# Design review: a nanobody against a LytTr DNA-binding domain-containing protein

The target is a LytTr DNA-binding domain-containing protein from Lachnospira.

Target sequence: MTIQDIDLSLVEYVEVRGHYLYFISDNLEHKIRGSLRQNYEVLENKEFLKVNKSTMVNKNHVVDTRKISRYLYLKSGKCIEISRRKLKIID

Starting nanobody, numbered sequentially along the chain: QVQLQESGGGLVQAGGSLRLSCTTSGLIVGLEEISWFRQAPGEEREFVGAIRYSDGDTDYADSVKGRFTISRDNAKNTFYLQMNSLKTEDTAVYYCAAIVRDPRFPNVGHIYWGQGTQVTVSS

Folding the sequences together gives this model.
């Protein structure tokens, strides 16, 4: 399986753990070997945003809130910890 | 699974104060944060403030800073939202929410919501 086989529109977020990228939603989980750096351009072109060292979030799955604490809220009811620097960029 | 129940809502005059409670029950393994949100009719749910479970660090929306304070009573698993200098714009259903860490991905949390309590501020 490669990233080309994954319908990225259905993916909420990508998380690095070990040497693997996990592509996650409520109904989907795919795992490929690799790094965010190796796949950054493909993910960014599909509107994924890096929100911390190990996570990229699909912007289309984010709840539009005007005031955010330390978490980015997803439509599914999940939330992702976000760095302070990235909070200002999303604003 | 964590369960949340809010209480303490009601009718209050502008300039008054009200204290909401959020009682947690069930297993709280992985609890990262208790937060308060509010929703006025026809509006989206809005962040109010949060308290981090591990160290009690708090954060507030700009619209409530200096007027609202979050605290906790660890012996009773209860979290409080003290609302002072209330304005008519503070009228909303107030929800507490728990963020529980995902067992595999530490940067990912799951949100559990209470049922909400109505706060109405009259002029």
């Amino acid at each position: 399986m490669t990233i080309q086989d994954i319908d990225l529109s259905l993916v909420e977020y990508v998380e690095v753990r070990g040497h693997y990228l996990y592509f996650i939603s409520d109904n989907l989980e795919h795992k490929i070997r690799g790094s965010l750096r190796q796949n950054y351009e493909v993910l960014e072109n599909k509107e994924f945003l890096k929100v911390n060292k190990s996570t990229m979030v699909n912007k289309n799955h984010v709840v539009d809130t005007r005031k955010i604490s330390r978490y980015l809220y997803l439509k599914s009811g999940k939330c992702i910890e976000i760095s302070r620097r990235k909070l200002k960029i999303i604003d | 699974q964590v369960q949340l129940q809010e209480s303490g809502g009601g009718l209050v005059q502008a300039g008054g104060s009200l204290r909401l409670s959020c009682t947690t029950s069930g297993l709280i393994v992985g609890l990262e944060e208790i937060s308060w949100f509010r929703q006025a009719p026809g509006e989206e749910r809005e962040f109010v403030g949060a308290i981090r479970y591990s160290d009690g660090d708090t954060d507030y929306a700009d619209s409530v800073k200096g007027r609202f304070t979050i605290s906790r009573d660890n012996a009773k698993n209860t979290f409080y939202l003290q609302m002072n200098s209330l304005k008519t714009e503070d009228t909303a259903v107030y929800y507490c929410a728990a963020i529980v860490r995902d067992p595999r991905f530490p940067n990912v949390g799951h949100i559990y919501w209470g049922q909400g309590t109505q706060v109405t501020v009259s002029s």

All structures and binding effects here are computed predictions, with nothing measured at the bench.

## Candidate 1: Arg104Tyr

Arg104, in the binder's CDR3, forms a salt bridge with target Glu29. With Arg104Tyr, interaction with the target is predicted to be strongly disfavoured relative to the starting design.

The variant cannot be placed reliably on the target, so its contacts are unknown. A neutral tyrosine cannot replace the charge pairing with Glu29, which may account for the loss. The starting design remains the running best.

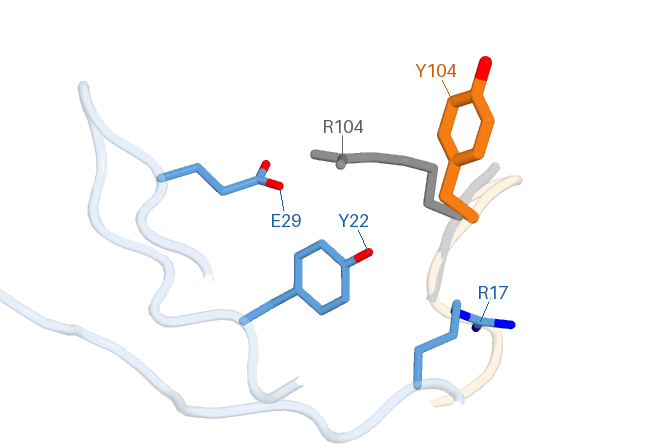
Arg104Tyr is shown with target Arg17, Tyr22 and Glu29, with the old side chain gray, the new one orange and the target's residues blue. Each close-up shows one of several predicted models, with close polar atoms joined by dashes; only those that persist from model to model count as bonds in the text.

## Candidate 2: Arg52Asn

Binder Arg52, in CDR2, lies against target Arg70, bringing like charges together. Against the running best, Arg52Asn is predicted to bind about equally well.

The asparagine only grazes Arg70, while binder Phe37 and Glu46 gain contact with target Thr65 and Arg66, respectively. Relief from repulsion may roughly offset the lost packing. The swap is not carried forward.

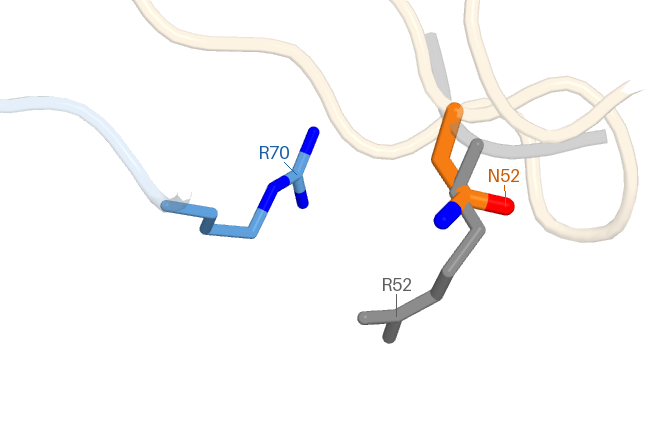
Arg52Asn is shown beside target Arg70.

## Candidate 3: Ile99Leu

Ile99, in the binder's CDR3, rests on a patch formed by target Tyr71, Tyr73 and Cys79. The modelled interaction of the Ile99Leu variant loses strength against the running best.

Leucine touches the same patch, but contacts nearby change. Binder Glu33 trades its salt bridge to target Arg70 and its contact with Tyr71 for hydrogen bonds to target Ser69 and Tyr73, and binder Phe47 leaves target Lys67. Moving the side chain's branch point probably changes how the surfaces seat together. Ile99 stays.

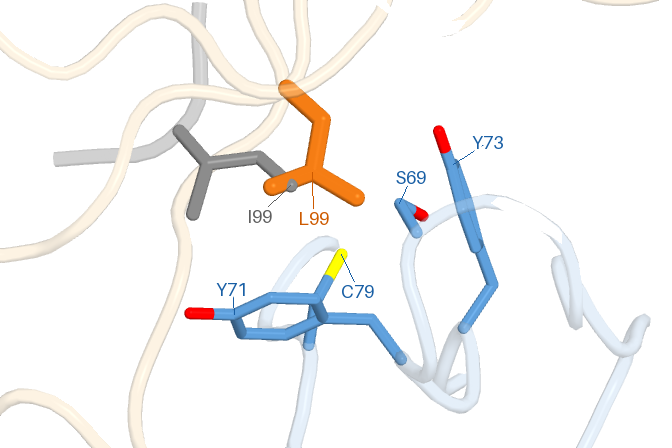
Ile99Leu is shown with target Ser69, Tyr71, Tyr73 and Cys79.

## Candidate 4: Phe105Leu

The ring of binder Phe105, in CDR3, lies across target strand residues Glu15, Arg17, Tyr22 and Ile24. Compared with the running best, Phe105Leu is predicted to reduce affinity.

Leucine merely brushes target Tyr13 and Arg17. The salt bridges from binder Arg104 to target Glu29 and from binder Asp57 to target Arg70 disappear, as does binder Ala61's contact with target Lys67. A smaller, nonplanar side chain seems unable to cover this surface, so Phe105 is retained.

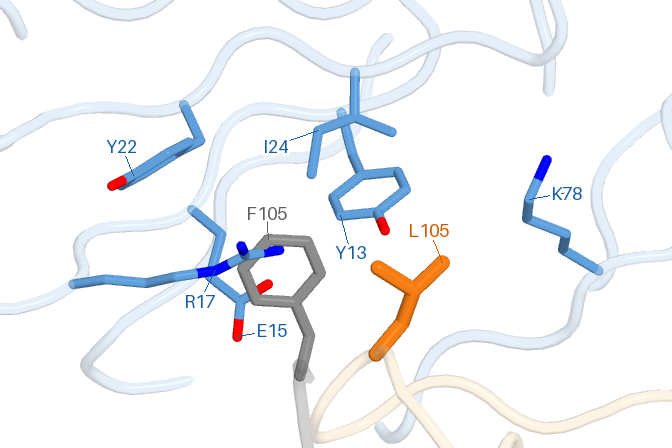
Phe105Leu is shown among target Tyr13, Glu15, Arg17, Tyr22 and Ile24.

## Candidate 5: Asn107His

Binder Asn107, in CDR3, hydrogen-bonds to target Ser54 and pairs backbone to backbone with target Glu81. With Asn107His, interaction with the target is predicted to be favoured over that of the running best.

Histidine keeps the backbone pairing, nestles against target Asn52 and Glu81, and makes a further hydrogen bond to Glu81. The Ser54 bond is lost, along with binder Ala61's contact with target Lys67. The imidazole ring probably helps by offering packing surface and a polar partner together. This variant becomes the running best.

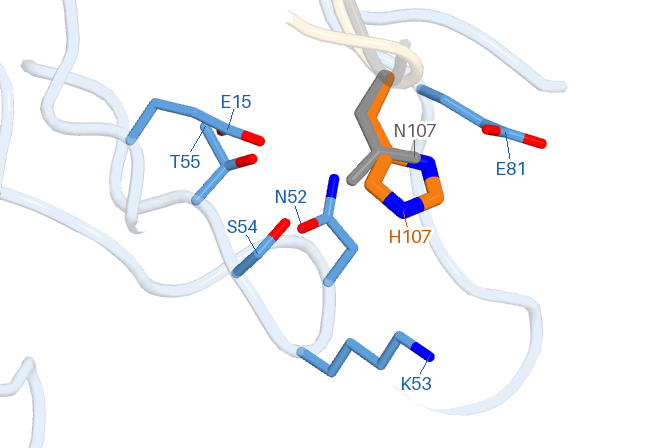
Asn107His is shown with nearby target residues, including Asn52, Ser54 and Glu81.

## Candidate 6: Ser35Glu

Ser35, in the binder's CDR1, scarcely reaches target Tyr73. Against the running best, Ser35Glu gives stronger predicted binding.

Glutamate lies against Tyr73 and hydrogen-bonds to both it and target Ser69. Elsewhere, binder Glu33 gains packing against target Arg70, binder Glu44 meets target Asp64, and binder Arg45 pairs its backbone with that of target Arg66. The longer side chain plausibly spans a gap to the target's hydroxyl groups and helps seat the adjacent framework. Ser35Glu/Asn107His is now the running best.

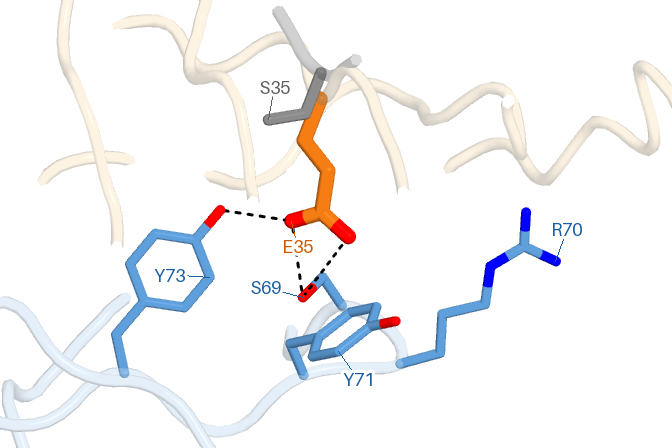
Ser35Glu is shown with target Ser69, Arg70, Tyr71 and Tyr73.

## Candidate 7: Ile51Phe

Binder Ile51, in CDR2, has only glancing contact with target Arg70. The computed interaction of the Ile51Phe variant loses strength against the running best.

Phenylalanine engages Arg70 just as little. Binder Glu43 loses a salt bridge that the running best makes with target Arg66, and binder Glu33 and Glu44 lose their packing against target Arg70 and Asp64. Local contacts do not explain the result, though the bulkier ring may disturb the nanobody itself. The swap is dropped.

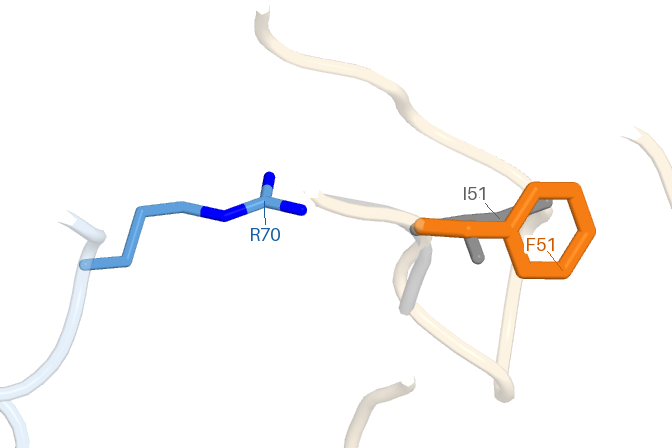
Ile51Phe is shown with target Arg70.

## Candidate 8: Phe105Ser

In the running best, binder Phe105 still covers target Glu15, Arg17, Tyr22 and Ile24. Phe105Ser is predicted to reduce affinity sharply by comparison.

Serine hydrogen-bonds to Glu15 and Arg17 but gives up the ring's packing. Distant contacts also go, including the backbone bond between binder Arg45 and target Arg66. Polar bonds that compete with water are probably poor compensation for a buried aromatic surface. The running best is unchanged.

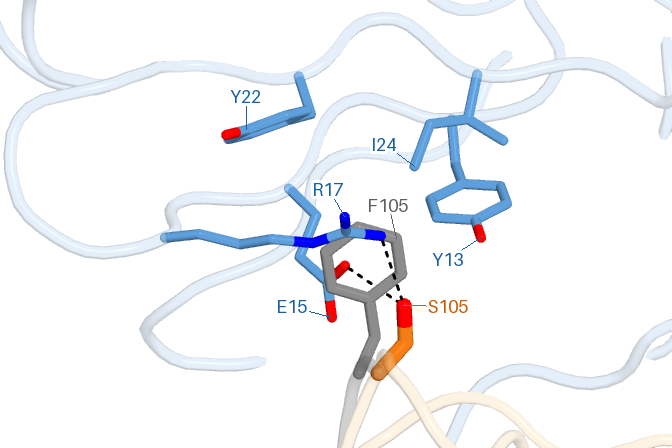
Phe105Ser is shown with target Tyr13, Glu15, Arg17, Tyr22 and Ile24.

## Candidate 9: Arg52Gln

Arg52 in the binder's CDR2 still sits against the similarly charged target Arg70. With Arg52Gln, interaction with the target is expected to be heavily disfavoured relative to the running best.

Glutamine both touches Arg70 and hydrogen-bonds to it, which looks attractive locally. However, binder Glu33 loses its packing against Arg70, and binder Glu43 its salt bridge to target Arg66. Removing the positive charge is an unconvincing explanation on its own, since asparagine is tolerated in the starting design. The contacts leave the size of the loss unexplained, and Arg52 stays.

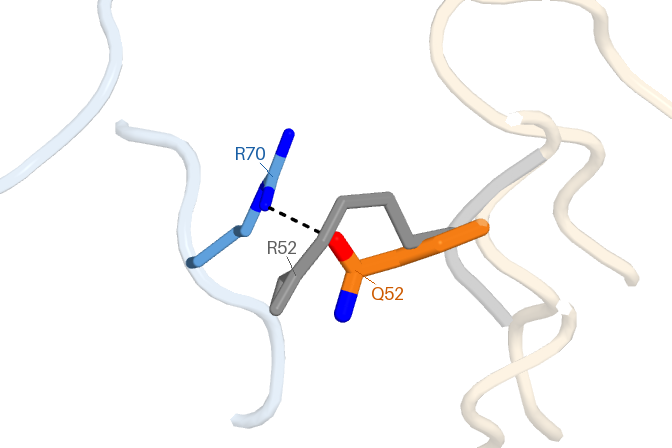
Arg52Gln is shown next to target Arg70.

## Candidate 10: Ile111Leu

Binder Ile111, in CDR3, fits against target Tyr73, Gly77, Lys78 and Cys79 and shares a backbone hydrogen bond with Gly77. Against the running best, Ile111Leu gives far weaker predicted binding.

Leucine holds the backbone bond and the Tyr73 contact but loses the packing along Gly77 to Cys79. Other losses include the salt bridge from binder Glu43 to target Arg66. Isoleucine branches close to its backbone, which likely lets it fill space beside this strand that leucine leaves empty. Ile111 is kept.

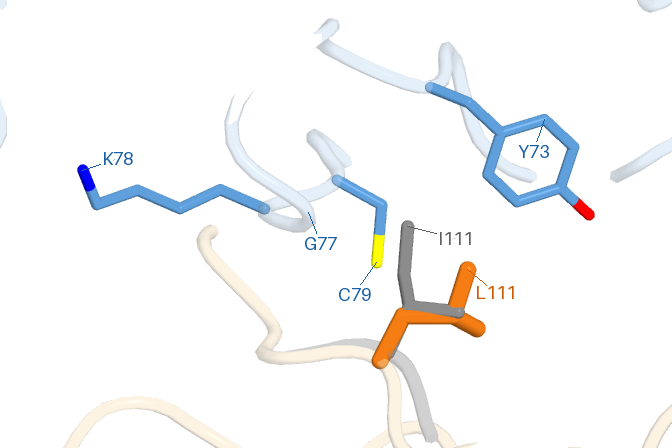
Ile111Leu is shown with target Tyr73, Gly77, Lys78 and Cys79.

## Candidate 11: His107Arg

Binder His107 touches target Asn52 and hydrogen-bonds to target Glu81 through both backbone and side chain. The predicted interaction of the His107Arg variant loses strength against the running best.

Arginine keeps the Asn52 contact and backbone bond and forms a salt bridge with Glu81, but it also brings its positive charge near target Lys53. Binder Arg45 and Glu46 lose their contacts with target Arg66. Repulsion and the cost of ordering a flexible side chain may outweigh the new ion pair. His107 remains.

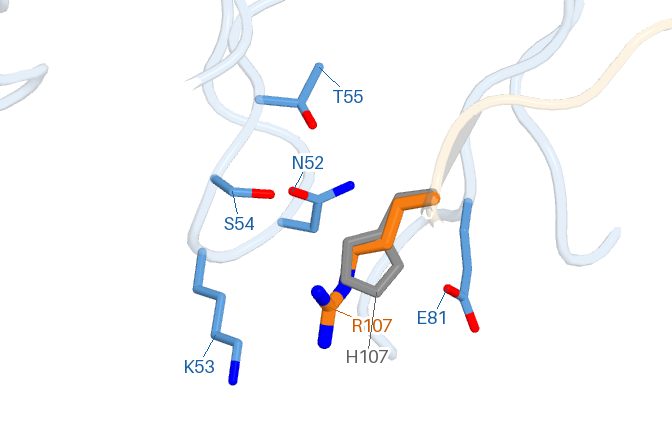
His107Arg is shown with target Asn52, Lys53, Ser54, Thr55 and Glu81.

## Candidate 12: Phe105Tyr

This swap adds a hydroxyl to the binder's CDR3 ring that lies on target Glu15, Arg17, Tyr22 and Ile24. Compared with the running best, Phe105Tyr is predicted to reduce affinity greatly.

Tyrosine hydrogen-bonds to target Glu29 but no longer rests on Tyr22. Binder Ile99 and Trp113 lose contact with target Tyr73, and binder Val108 takes over from Ile111 against target Lys78. Accommodating the hydroxyl may displace the ring and the loop with it. The swap is not adopted.

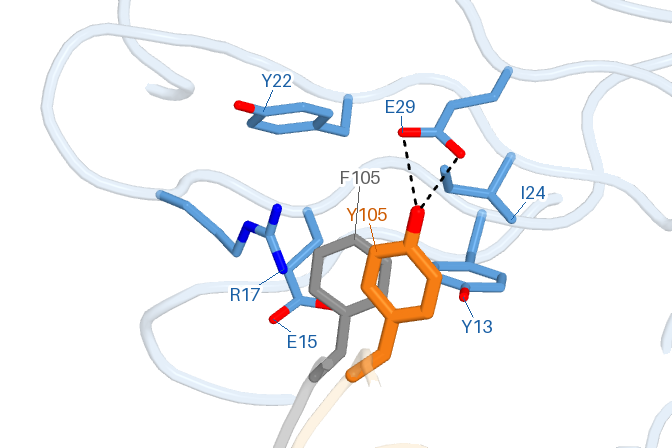
Phe105Tyr is shown among target Tyr13, Glu15, Arg17, Tyr22, Ile24 and Glu29.

## Candidate 13: Gly109Gln

Binder Gly109, in CDR3, makes a backbone hydrogen bond to the backbone of target Cys79. With Gly109Gln, the modelled interaction is strongly disfavoured relative to the running best.

Glutamine preserves that bond, touches target Tyr71 and hydrogen-bonds to the backbone of target Glu81. Meanwhile, binder Glu33 loses its packing against target Arg70 and Tyr71, and binder Glu44 against target Asp64. A side chain here may crowd the interface or strain a conformation that suits glycine. Gly109 is retained.

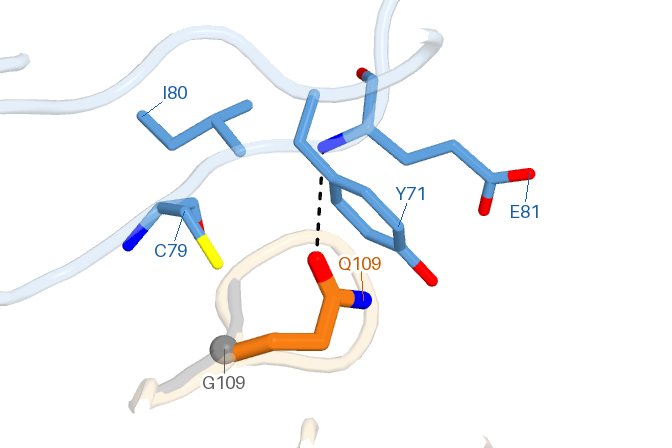
Gly109Gln is shown with target Tyr71, Cys79, Ile80 and Glu81.

## Candidate 14: Ile99Met

Binder Ile99 continues to occupy the patch of target Tyr71, Tyr73 and Cys79. Against the running best, Ile99Met is computed to bind much more weakly.

Methionine reaches the same residues, while binder Arg45 and Glu46 lose their hold on target Arg66. As with leucine, the local partners alone do not explain the drop. Isoleucine's compact, beta-branched shape may position the surrounding interface better than either alternative. The running best stands.

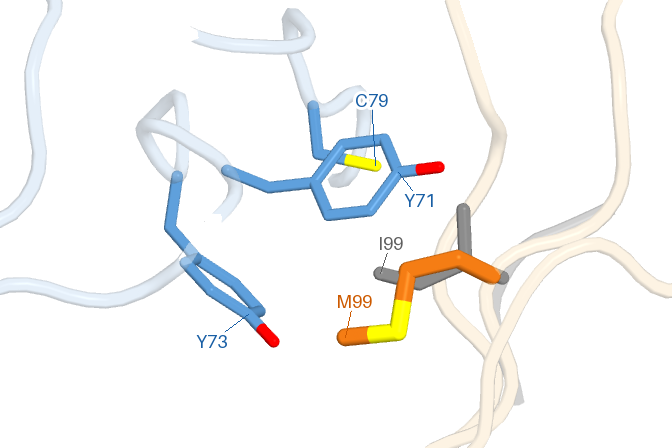
Ile99Met is shown against target Tyr71, Tyr73 and Cys79.

## Candidate 15: Gly109Asn

Having no side chain, binder Gly109 engages target Cys79 through backbone pairing. The predicted interaction of the Gly109Asn variant loses a great deal of strength against the running best.

Asparagine keeps the pairing and adds no contacts. Binder Glu35 loses its hydrogen bond to target Ser69, and binder Glu43 and Glu44 lose their salt bridge and packing with target Arg66 and Asp64, respectively. Together with the glutamine result, this suggests that a side chain here unsettles the wider fit. The swap is set aside.

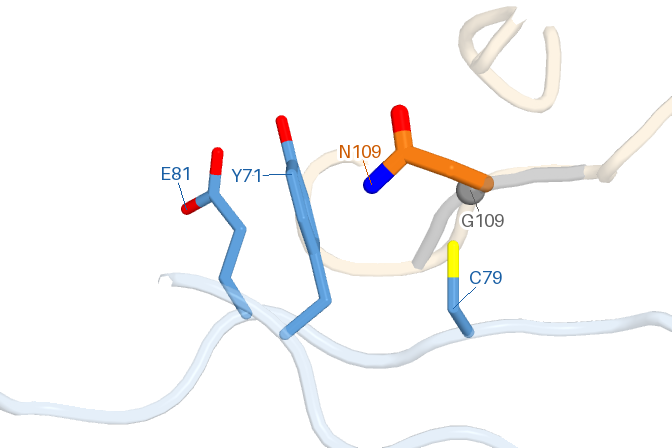
Gly109Asn is shown with target Tyr71, Cys79 and Glu81.

## Candidate 16: Glu33Gln

Binder Glu33, in CDR1, lies against target Arg70 and Tyr71 and forms a salt bridge with Arg70. Compared with the running best, Glu33Gln is predicted to reduce affinity by a wide margin.

Glutamine still touches Tyr71 but offers Arg70 only a hydrogen bond. Binder Arg45, Ile99 and Ile111 also lose contacts with target Arg66, Tyr73 and Lys78, respectively. Because the two side chains are nearly the same size, the missing negative charge is the likely cause. Glu33 stays.

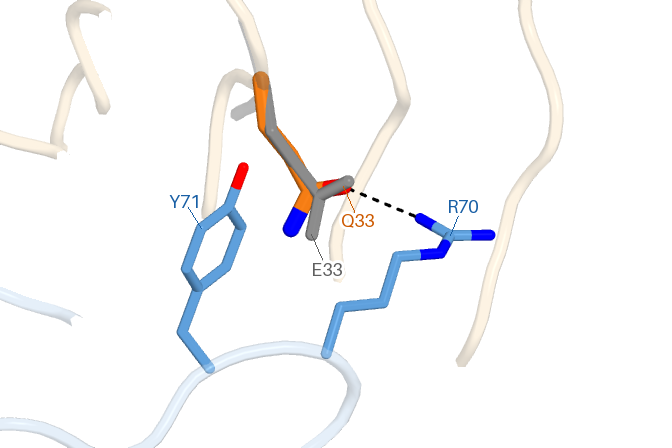
Glu33Gln is shown with target Arg70 and Tyr71.

## The final design: Ser35Glu/Asn107His

The best design overall is Ser35Glu/Asn107His. It is predicted to bind far better than the starting nanobody, and its interface is modelled with confidence.

Final sequence: QVQLQESGGGLVQAGGSLRLSCTTSGLIVGLEEIEWFRQAPGEEREFVGAIRYSDGDTDYADSVKGRFTISRDNAKNTFYLQMNSLKTEDTAVYYCAAIVRDPRFPHVGHIYWGQGTQVTVSS

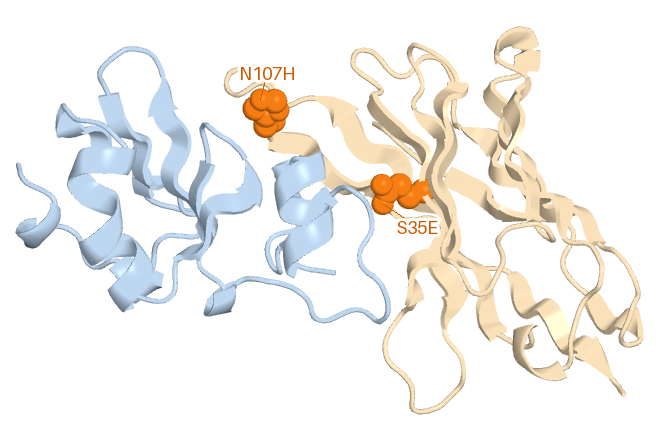
The whole final complex is shown with the target pale blue, the binder pale orange and the side chains from Ser35Glu/Asn107His as orange spheres.

## What this target wants from a binder

The predictions favour a CDR3 that runs along the target's Gly77 to Glu81 strand, with backbone hydrogen bonds from binder positions 107, 109 and 111. Among the residues tried, they prefer histidine at 107, glycine at 109, and isoleucine at 99 and 111 against target Tyr73 and Cys79. Binder position 105 does best with phenylalanine over target Glu15, Arg17, Tyr22 and Ile24.

Around this core, the predictions favour complementary polar groups: binder Arg104 opposite target Glu29, binder Glu33 opposite target Arg70, and binder Glu35 reaching target Ser69 and Tyr73. Binder Asp57 also pairs with Arg70, and framework residues 43 to 47 line the target's Asp64 to Ser69 loop, although no swap tests these directly.

The predictions argue against removing the charge at binder position 33 or 104, reshaping the hydrophobic side chains at 99, 105 or 111, adding bulk at 51 or 109, and placing glutamine at 52 or arginine at 107. Several swaps gain a local hydrogen bond or salt bridge yet lower predicted affinity, so any new bond needs weighing against the contacts lost across the rest of the interface.